Redesigning a nanobody against isopentenyl-diphosphate Delta-isomerase

The target is isopentenyl-diphosphate Delta-isomerase from Gammaproteobacteria: MVYEEVILVDDQDKAIGVAEKQAAHEKALLHRAFSVFIFYRTDTSIELLLQQRAKNKYHAGGLWTNTCCGHPRPQETILAAAERRLREEMGLSISLREIGTFQYTAHFDNGLTENEIDHVCIGFATSKEVTINPIEAENYRWIDLQTLAQELEQSSHSFTPWFPLALQVVLQHVHG

The starting binder is a nanobody, numbered sequentially along its chain: EVQLVESGGGLVQAGGSLRLSCVASGITLKNRLLAWYRQPPGNERDWVATIWREATGYADSVKGRFTVSRDNAKNTLYLQMNSLEPEDTATYYCWDFPRQIWGQGTLVTVSS

Backbone model:
Amino acid sequence: MVYEEVILVDDQDKAIGVAEKQAAHEKALLHRAFSVFIFYRTDTSIELLLQQRAKNKYHAGGLWTNTCCGHPRPQETILAAAERRLREEMGLSISLREIGTFQYTAHFDNGLTENEIDHVCIGFATSKEVTINPIEAENYRWIDLQTLAQELEQSSHSFTPWFPLALQVVLQHVHG
Amino acid sequence: EVQLVESGGGLVQAGGSLRLSCVASGITLKNRLLAWYRQPPGNERDWVATIWREATGYADSVKGRFTVSRDNAKNTLYLQMNSLEPEDTATYYCWDFPRQIWGQGTLVTVSS
């Protein structure tokens, strides 16, 4: 089955149904999602783990983004879904904490619109060892926040459209 | 050098609307990460809305009521605020992430 469903939600994040993923994007239907940010902190630095999405991904293939993201399955809690995908995509088992939500809308040149309530989760790694799943991601890197700011300015088209929006939620919560 | 100047604040009754503007100089807005924040009296600054390229994001407290947009020809970021509530009372700031520069702010007061 090439069919994937997303959970449709109302403005208060109540589940109101499901839709096929393609149809949700064609009709700009509001649906539930999550974004995970994994940090590595030393005495002198804080670094964020980025994923480069696999080139054959339906959305934003080959672009850099936060550690992982996805959509919960029906009846799956946000934390359970986020921890599952972190293991599946990045080989990491790290306890996560949900720190906030935001509504995300992106308009693409092809006329599609993404409309999500995105749940933002953070975690802290104890080492920089990562084992990516090559079906999901083609690369990873650890980046300090100052360098990240420069790349978002200078190479904006290399990043997914949701990443800087989700980053705003993280920045107001995490002090470097 | 980046400068951000907010305007459009004022006193409005609950249920009303205002449009805030942030005029930027020293940068081109088109692909730049800019955000609206607000600081309620006696509280810390809270994120409100962001626009980056063609994507927009909103804090839960304002979604469905506020709309962020930009006019690249005028190098101006906008915040359209509808269905205003007394809890929206705050000084509103625009913020440039790459330079970490704030504007001076514009006060919005929503009366019941």

All structures here are computer models, and every effect on binding is predicted from them rather than measured.

Do the binder changes A35->L, T50->M and G57->S together damage binding? They do: predicted binding suffers greatly. In the starting design, A35 in CDR1 rests against target Q168, while in CDR2 T50 lies against target L165 and Q168, and G57 grazes target F102, Q103 and L165. The variant finds no reliable binding position. All three side chains grow, so crowding is plausible, though none can be blamed individually.

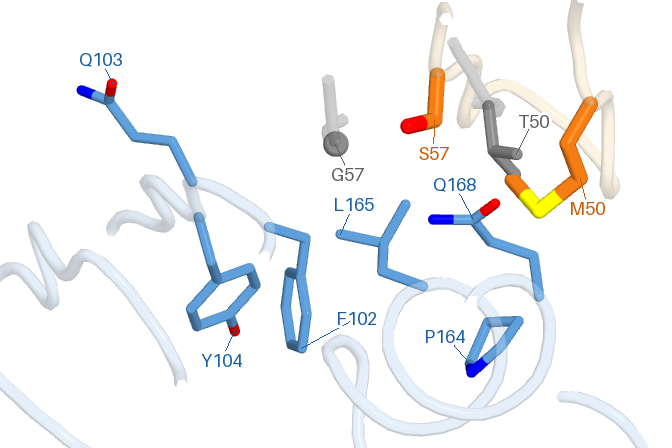
T50->M and G57->S near target F102, Q103, L165 and Q168, with old side chains gray, new ones orange and target residues blue. Dashes in these pictures mark polar contacts in a single prediction; the text counts only contacts that most of the models share.

Would L33->Y, in CDR1, likely compromise the binder's hold? Yes, the predicted hold is far weaker. The leucine sits against target P164, and with tyrosine the model cannot place the binder convincingly. The larger ring may lack room among its present neighbors.

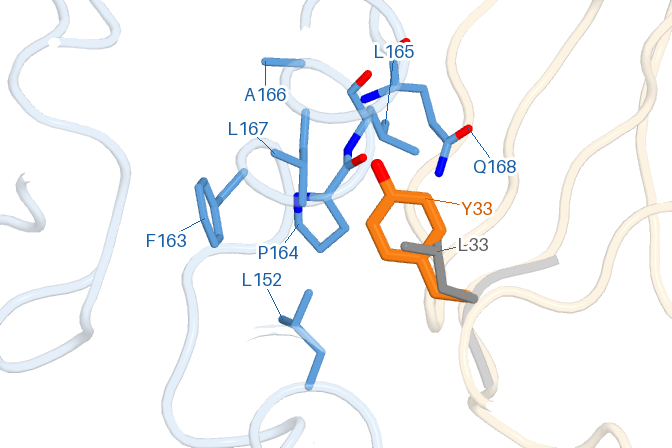
L33->Y, laid onto the earlier design's pose, near target L152, P164, L167 and Q168.

With E54->S and R99->N, would the binder hold on more firmly? No, it is predicted to hold about as firmly as before, and neither change is kept. In CDR2, E54 only brushes target T105, A106 and H107, whereas serine hydrogen-bonds to the H107 backbone without evident benefit. Position 99, in CDR3, makes no consistent contact with either side chain.

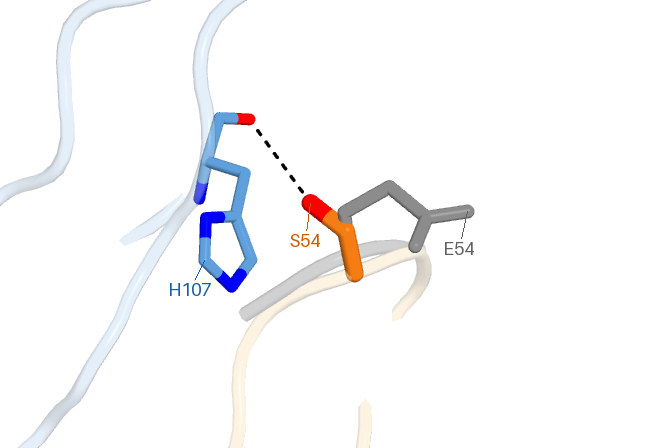
E54->S beside target H107.

Is N31->S beneficial, detrimental or neutral? It is predicted to be beneficial, and this variant becomes the running best. Both side chains at this CDR1 position merely skim target L152 and S156, and binder T50 loses its contact with target Q168. The contacts do not explain the gain.

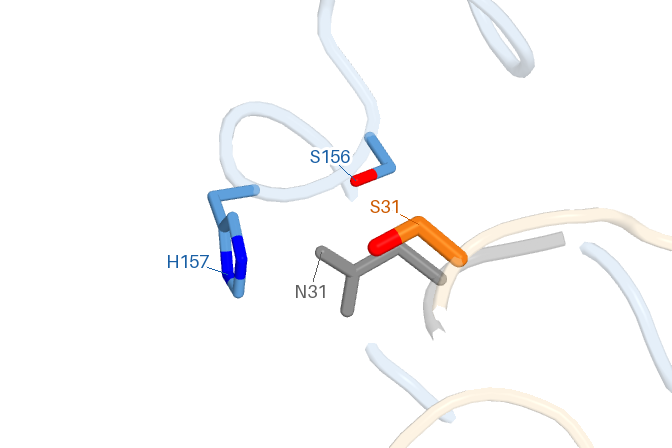
N31->S near target S156 and H157.

Does pairing L33->Y with A59->H damage binding? It does, and the predicted loss is large. Binder L33 had been lying against target P164, with A59 in CDR2 just reaching target T101, but no dependable complex forms after the changes. The tyrosine alone was already disruptive, so this says little about histidine.

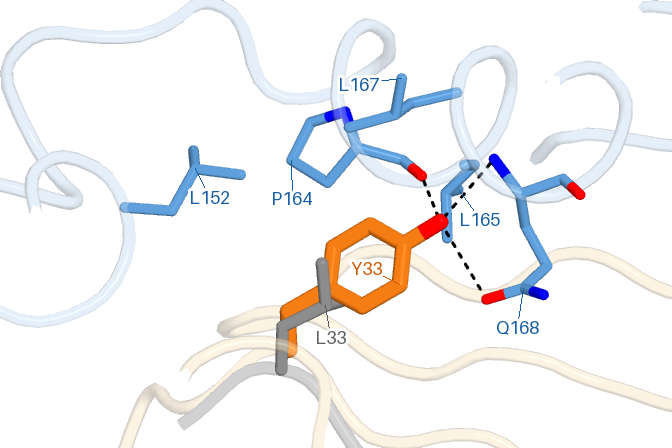
L33->Y near target L152, P164, L167 and Q168.

Would S31->H with R32->S likely compromise the hold? Unlikely: the hold is predicted to tighten, and both changes enter the running best. Binder R32 gives up a salt bridge with target E153, which H31 and S32 touch only lightly. In CDR3, P98 gains a backbone hydrogen bond to target Q146 and rests on target A149, although F97 leaves target L152 and D96 comes close to the like-charged E153. The resettling of CDR3 may outweigh the losses, but neither change can take the credit alone.

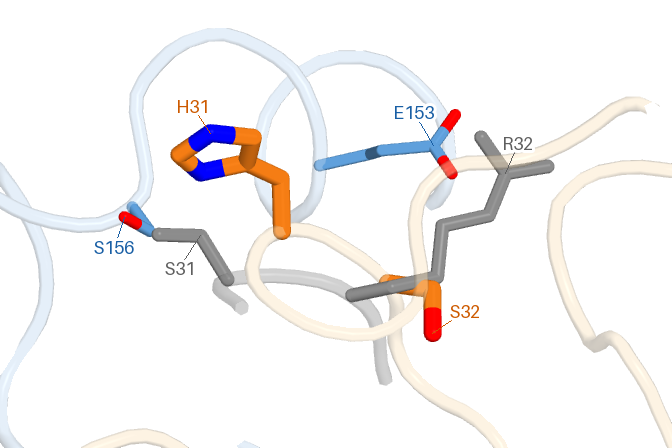
S31->H and R32->S near target E153 and S156.

Would a binder carrying R53->K, Y58->L and R99->Y grip more firmly? No, its predicted grip is far less firm. In the running best, binder R53 hydrogen-bonds to the backbones of target S156 and F159, Y58 pairs backbone to backbone with target Q103, and R99 now forms a salt bridge with target E153. The variant has no credible docked arrangement. Lysine offers fewer hydrogen-bond donors and tyrosine lacks the positive charge, but the three effects cannot be separated.

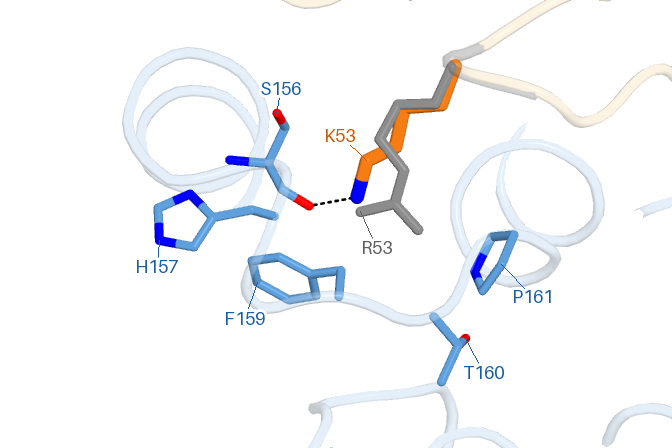
R53->K near target S156, H157 and F159.

Which label fits L33->Y, R53->N and F97->V together: beneficial, detrimental or neutral? Beneficial, by prediction, and all three join the running best. Where leucine touched target L152 and P164, binder Y33 also reaches L167 and hydrogen-bonds to Q168 and the P164 backbone, while its own backbone bonds to target E153. Tyrosine suits this patch because it combines a greasy ring with a polar tip.

Meanwhile, binder N53 loses the arginine's hydrogen bonds, and V97 only grazes target A149, Q168 and L171, where phenylalanine pressed on A149, L167 and L171. Binder E44, P98 and Q100 gain contacts with target G176, Q150 and Q146, respectively. Why does tyrosine fit now? Shrinking residue 97 may free space near target L167, although positions 31, 32 and 53 also differ from the earlier attempts.

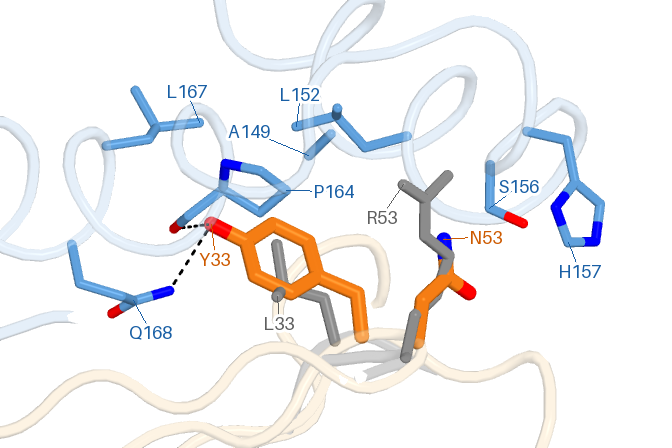
L33->Y and R53->N near target L152, S156, P164, L167 and Q168.

Do S32->Y and Y58->D damage binding? They do, with a steep predicted decline. Binder S32 had been just touching target E153, and Y58 pairing with the backbone of target Q103, but the variant yields no trustworthy complex. Extra bulk at 32 could be responsible, as could a short, charged side chain replacing the ring at 58.

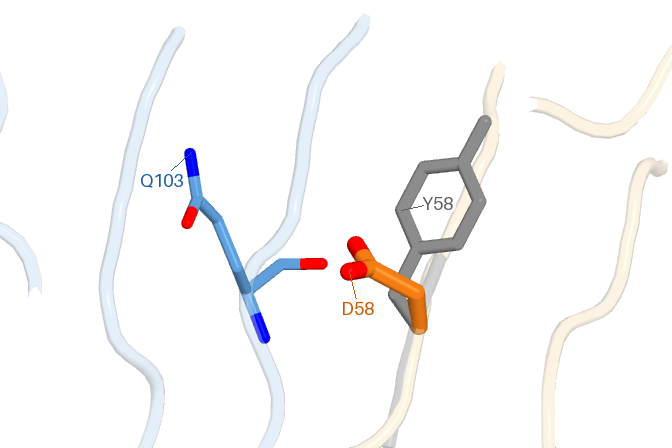
Y58->D beside target Q103.

Would H31->G, W52->F and N53->R likely weaken the hold? Unlikely: the predicted hold stays about the same, and the running best is unchanged. Binder G31, like histidine, hardly meets target E153. In CDR2, F52 keeps the tryptophan's contacts with target L152, S156 and P164 but loses P161, while R53 lies against target S156 and H157 and hydrogen-bonds to the latter. The gain and loss may cancel.

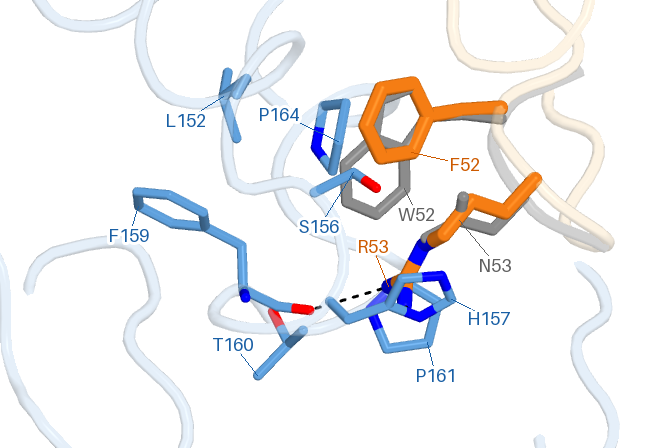
W52->F and N53->R near target L152, S156, H157, P161 and P164.

Given H31->G, T56->N and V97->A, would the binder hold more firmly? No, far less firmly, according to the prediction. Binder T56 had been pairing its backbone with target T105, while H31 and V97 made only glancing contacts. The variant cannot be placed with confidence. Glycine at 31 was tolerated in the previous variant, which casts more suspicion on the other two changes.

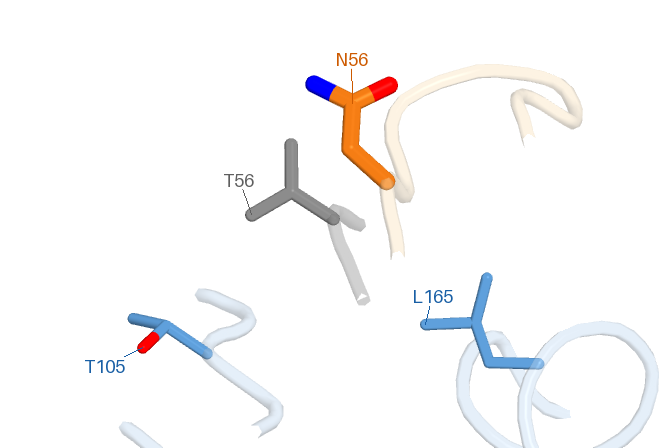
T56->N near target T105 and L165.

Is the reversal Y33->L beneficial, detrimental or neutral? It is strongly detrimental in the prediction. Leucine keeps only the contact with target P164, losing L152, L167 and all the hydrogen bonds made at this position. Binder W47 also loses its contact with target V169 and its backbone bond to Q172, and binder E44 leaves target G176. New contacts from binder H31 and Y37 do not compensate. This single change shows that the design now depends on the tyrosine it did not tolerate earlier.

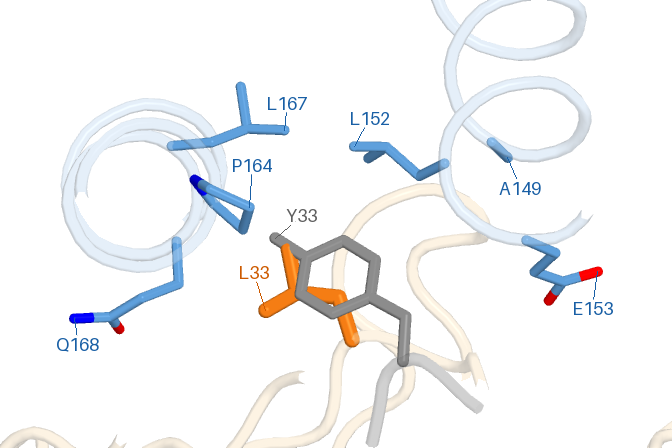
Y33->L near target L152, E153, P164, L167 and Q168.

Does G57->V damage binding? It does: predicted binding falls sharply. Binder G57 sits close to target Q103, Y104 and L165, between the two residues that pair with the target's strand, and with valine no reliable complex emerges. There may be no room for a side chain here, which would also fit the poor result of the variant containing S57.

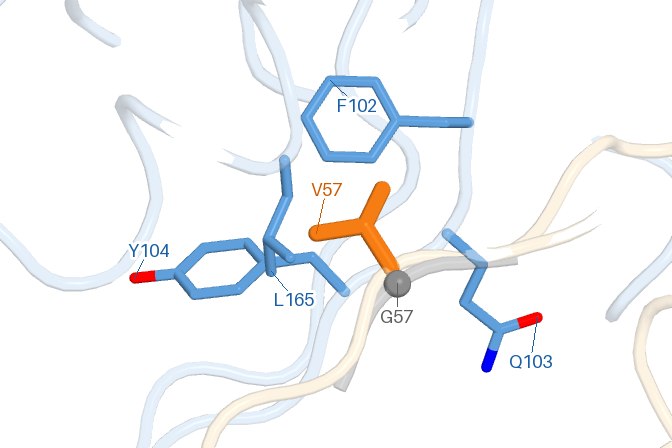
G57->V, laid onto the earlier design's pose, near target F102, Q103, Y104 and L165.

Would S32->Y, Y58->K and R99->N likely compromise the hold? Yes, it is predicted to loosen greatly. Binder K58 preserves the backbone pairing with target Q103, but much shifts around target E153. Binder Y32 now leans on it, N99 cannot replace the arginine's salt bridge, and Y33 loses its backbone bond to it. Asparagine at 99 was tolerated earlier, but that was while binder R32 supplied the salt bridge. Disruption around E153 is a plausible cause, though losing the ring at 58 may also matter.

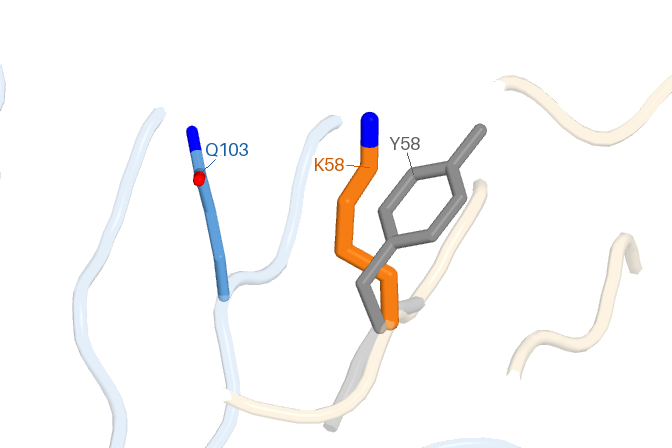
Y58->K beside target Q103.

With only T56->N, would the binder hold more firmly? No, the predicted hold is about the same, and the change is not kept. Asparagine maintains the backbone pairing with target T105, a bond that needs no particular side chain. This suggests that the earlier loss with H31->G, T56->N and V97->A arose from the alanine or from the combination.

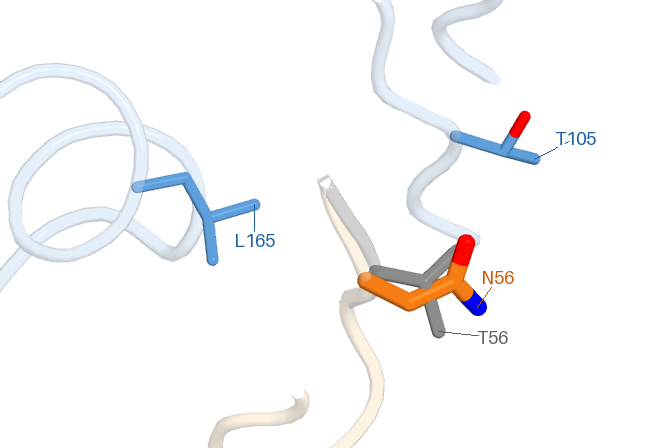
T56->N near target T105 and L165.

The best design overall carries N31->H, R32->S, L33->Y, R53->N and F97->V. It has a confidently modelled interface and is predicted to bind far better than the start: EVQLVESGGGLVQAGGSLRLSCVASGITLKHSYLAWYRQPPGNERDWVATIWNEATGYADSVKGRFTVSRDNAKNTLYLQMNSLEPEDTATYYCWDVPRQIWGQGTLVTVSS

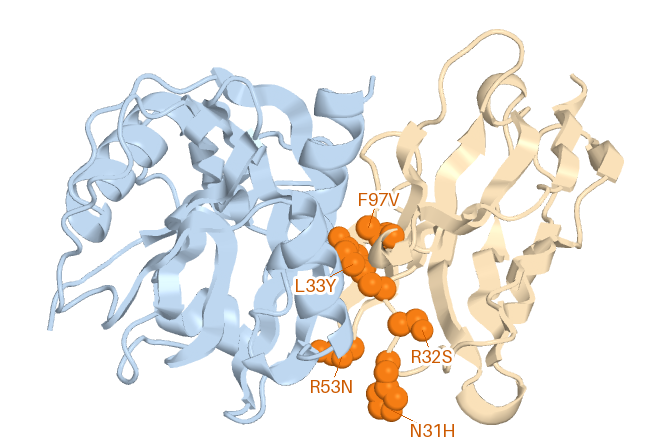
The whole final complex, with the target pale blue, the binder pale orange and side chains that differ from the start as orange spheres.

The predictions favor a binder that covers the target's helical surface with aromatic and other nonpolar side chains. Binder Y33 is central, covering target L152, P164 and L167 while hydrogen-bonding to Q168, but it is favored only in the later setting, which includes the smaller V97. Position 52 suits an aromatic ring against target L152, S156 and P164. Binder W47 and W95, never varied, cover target F102, V169 and L171, and binder Y37 adds another hydrogen bond to target Q168.

Along the target's strand, the models favor backbone pairing from binder positions 56 and 58 to target T105 and Q103, with glycine between them. Position 56 accepts threonine or asparagine, while tyrosine is safest at 58, since every variant replacing it fared poorly, though always with other changes. Near target E153, the favored arrangement is a small residue at binder position 32 and a positive partner supplied by R99. Positions 31, 53 and 54 appear more forgiving. The predictions argue against added bulk at 57 or a return to leucine at 33 and, less conclusively, against enlarging 35 and 50, placing tyrosine at 32 or trimming 97 to alanine.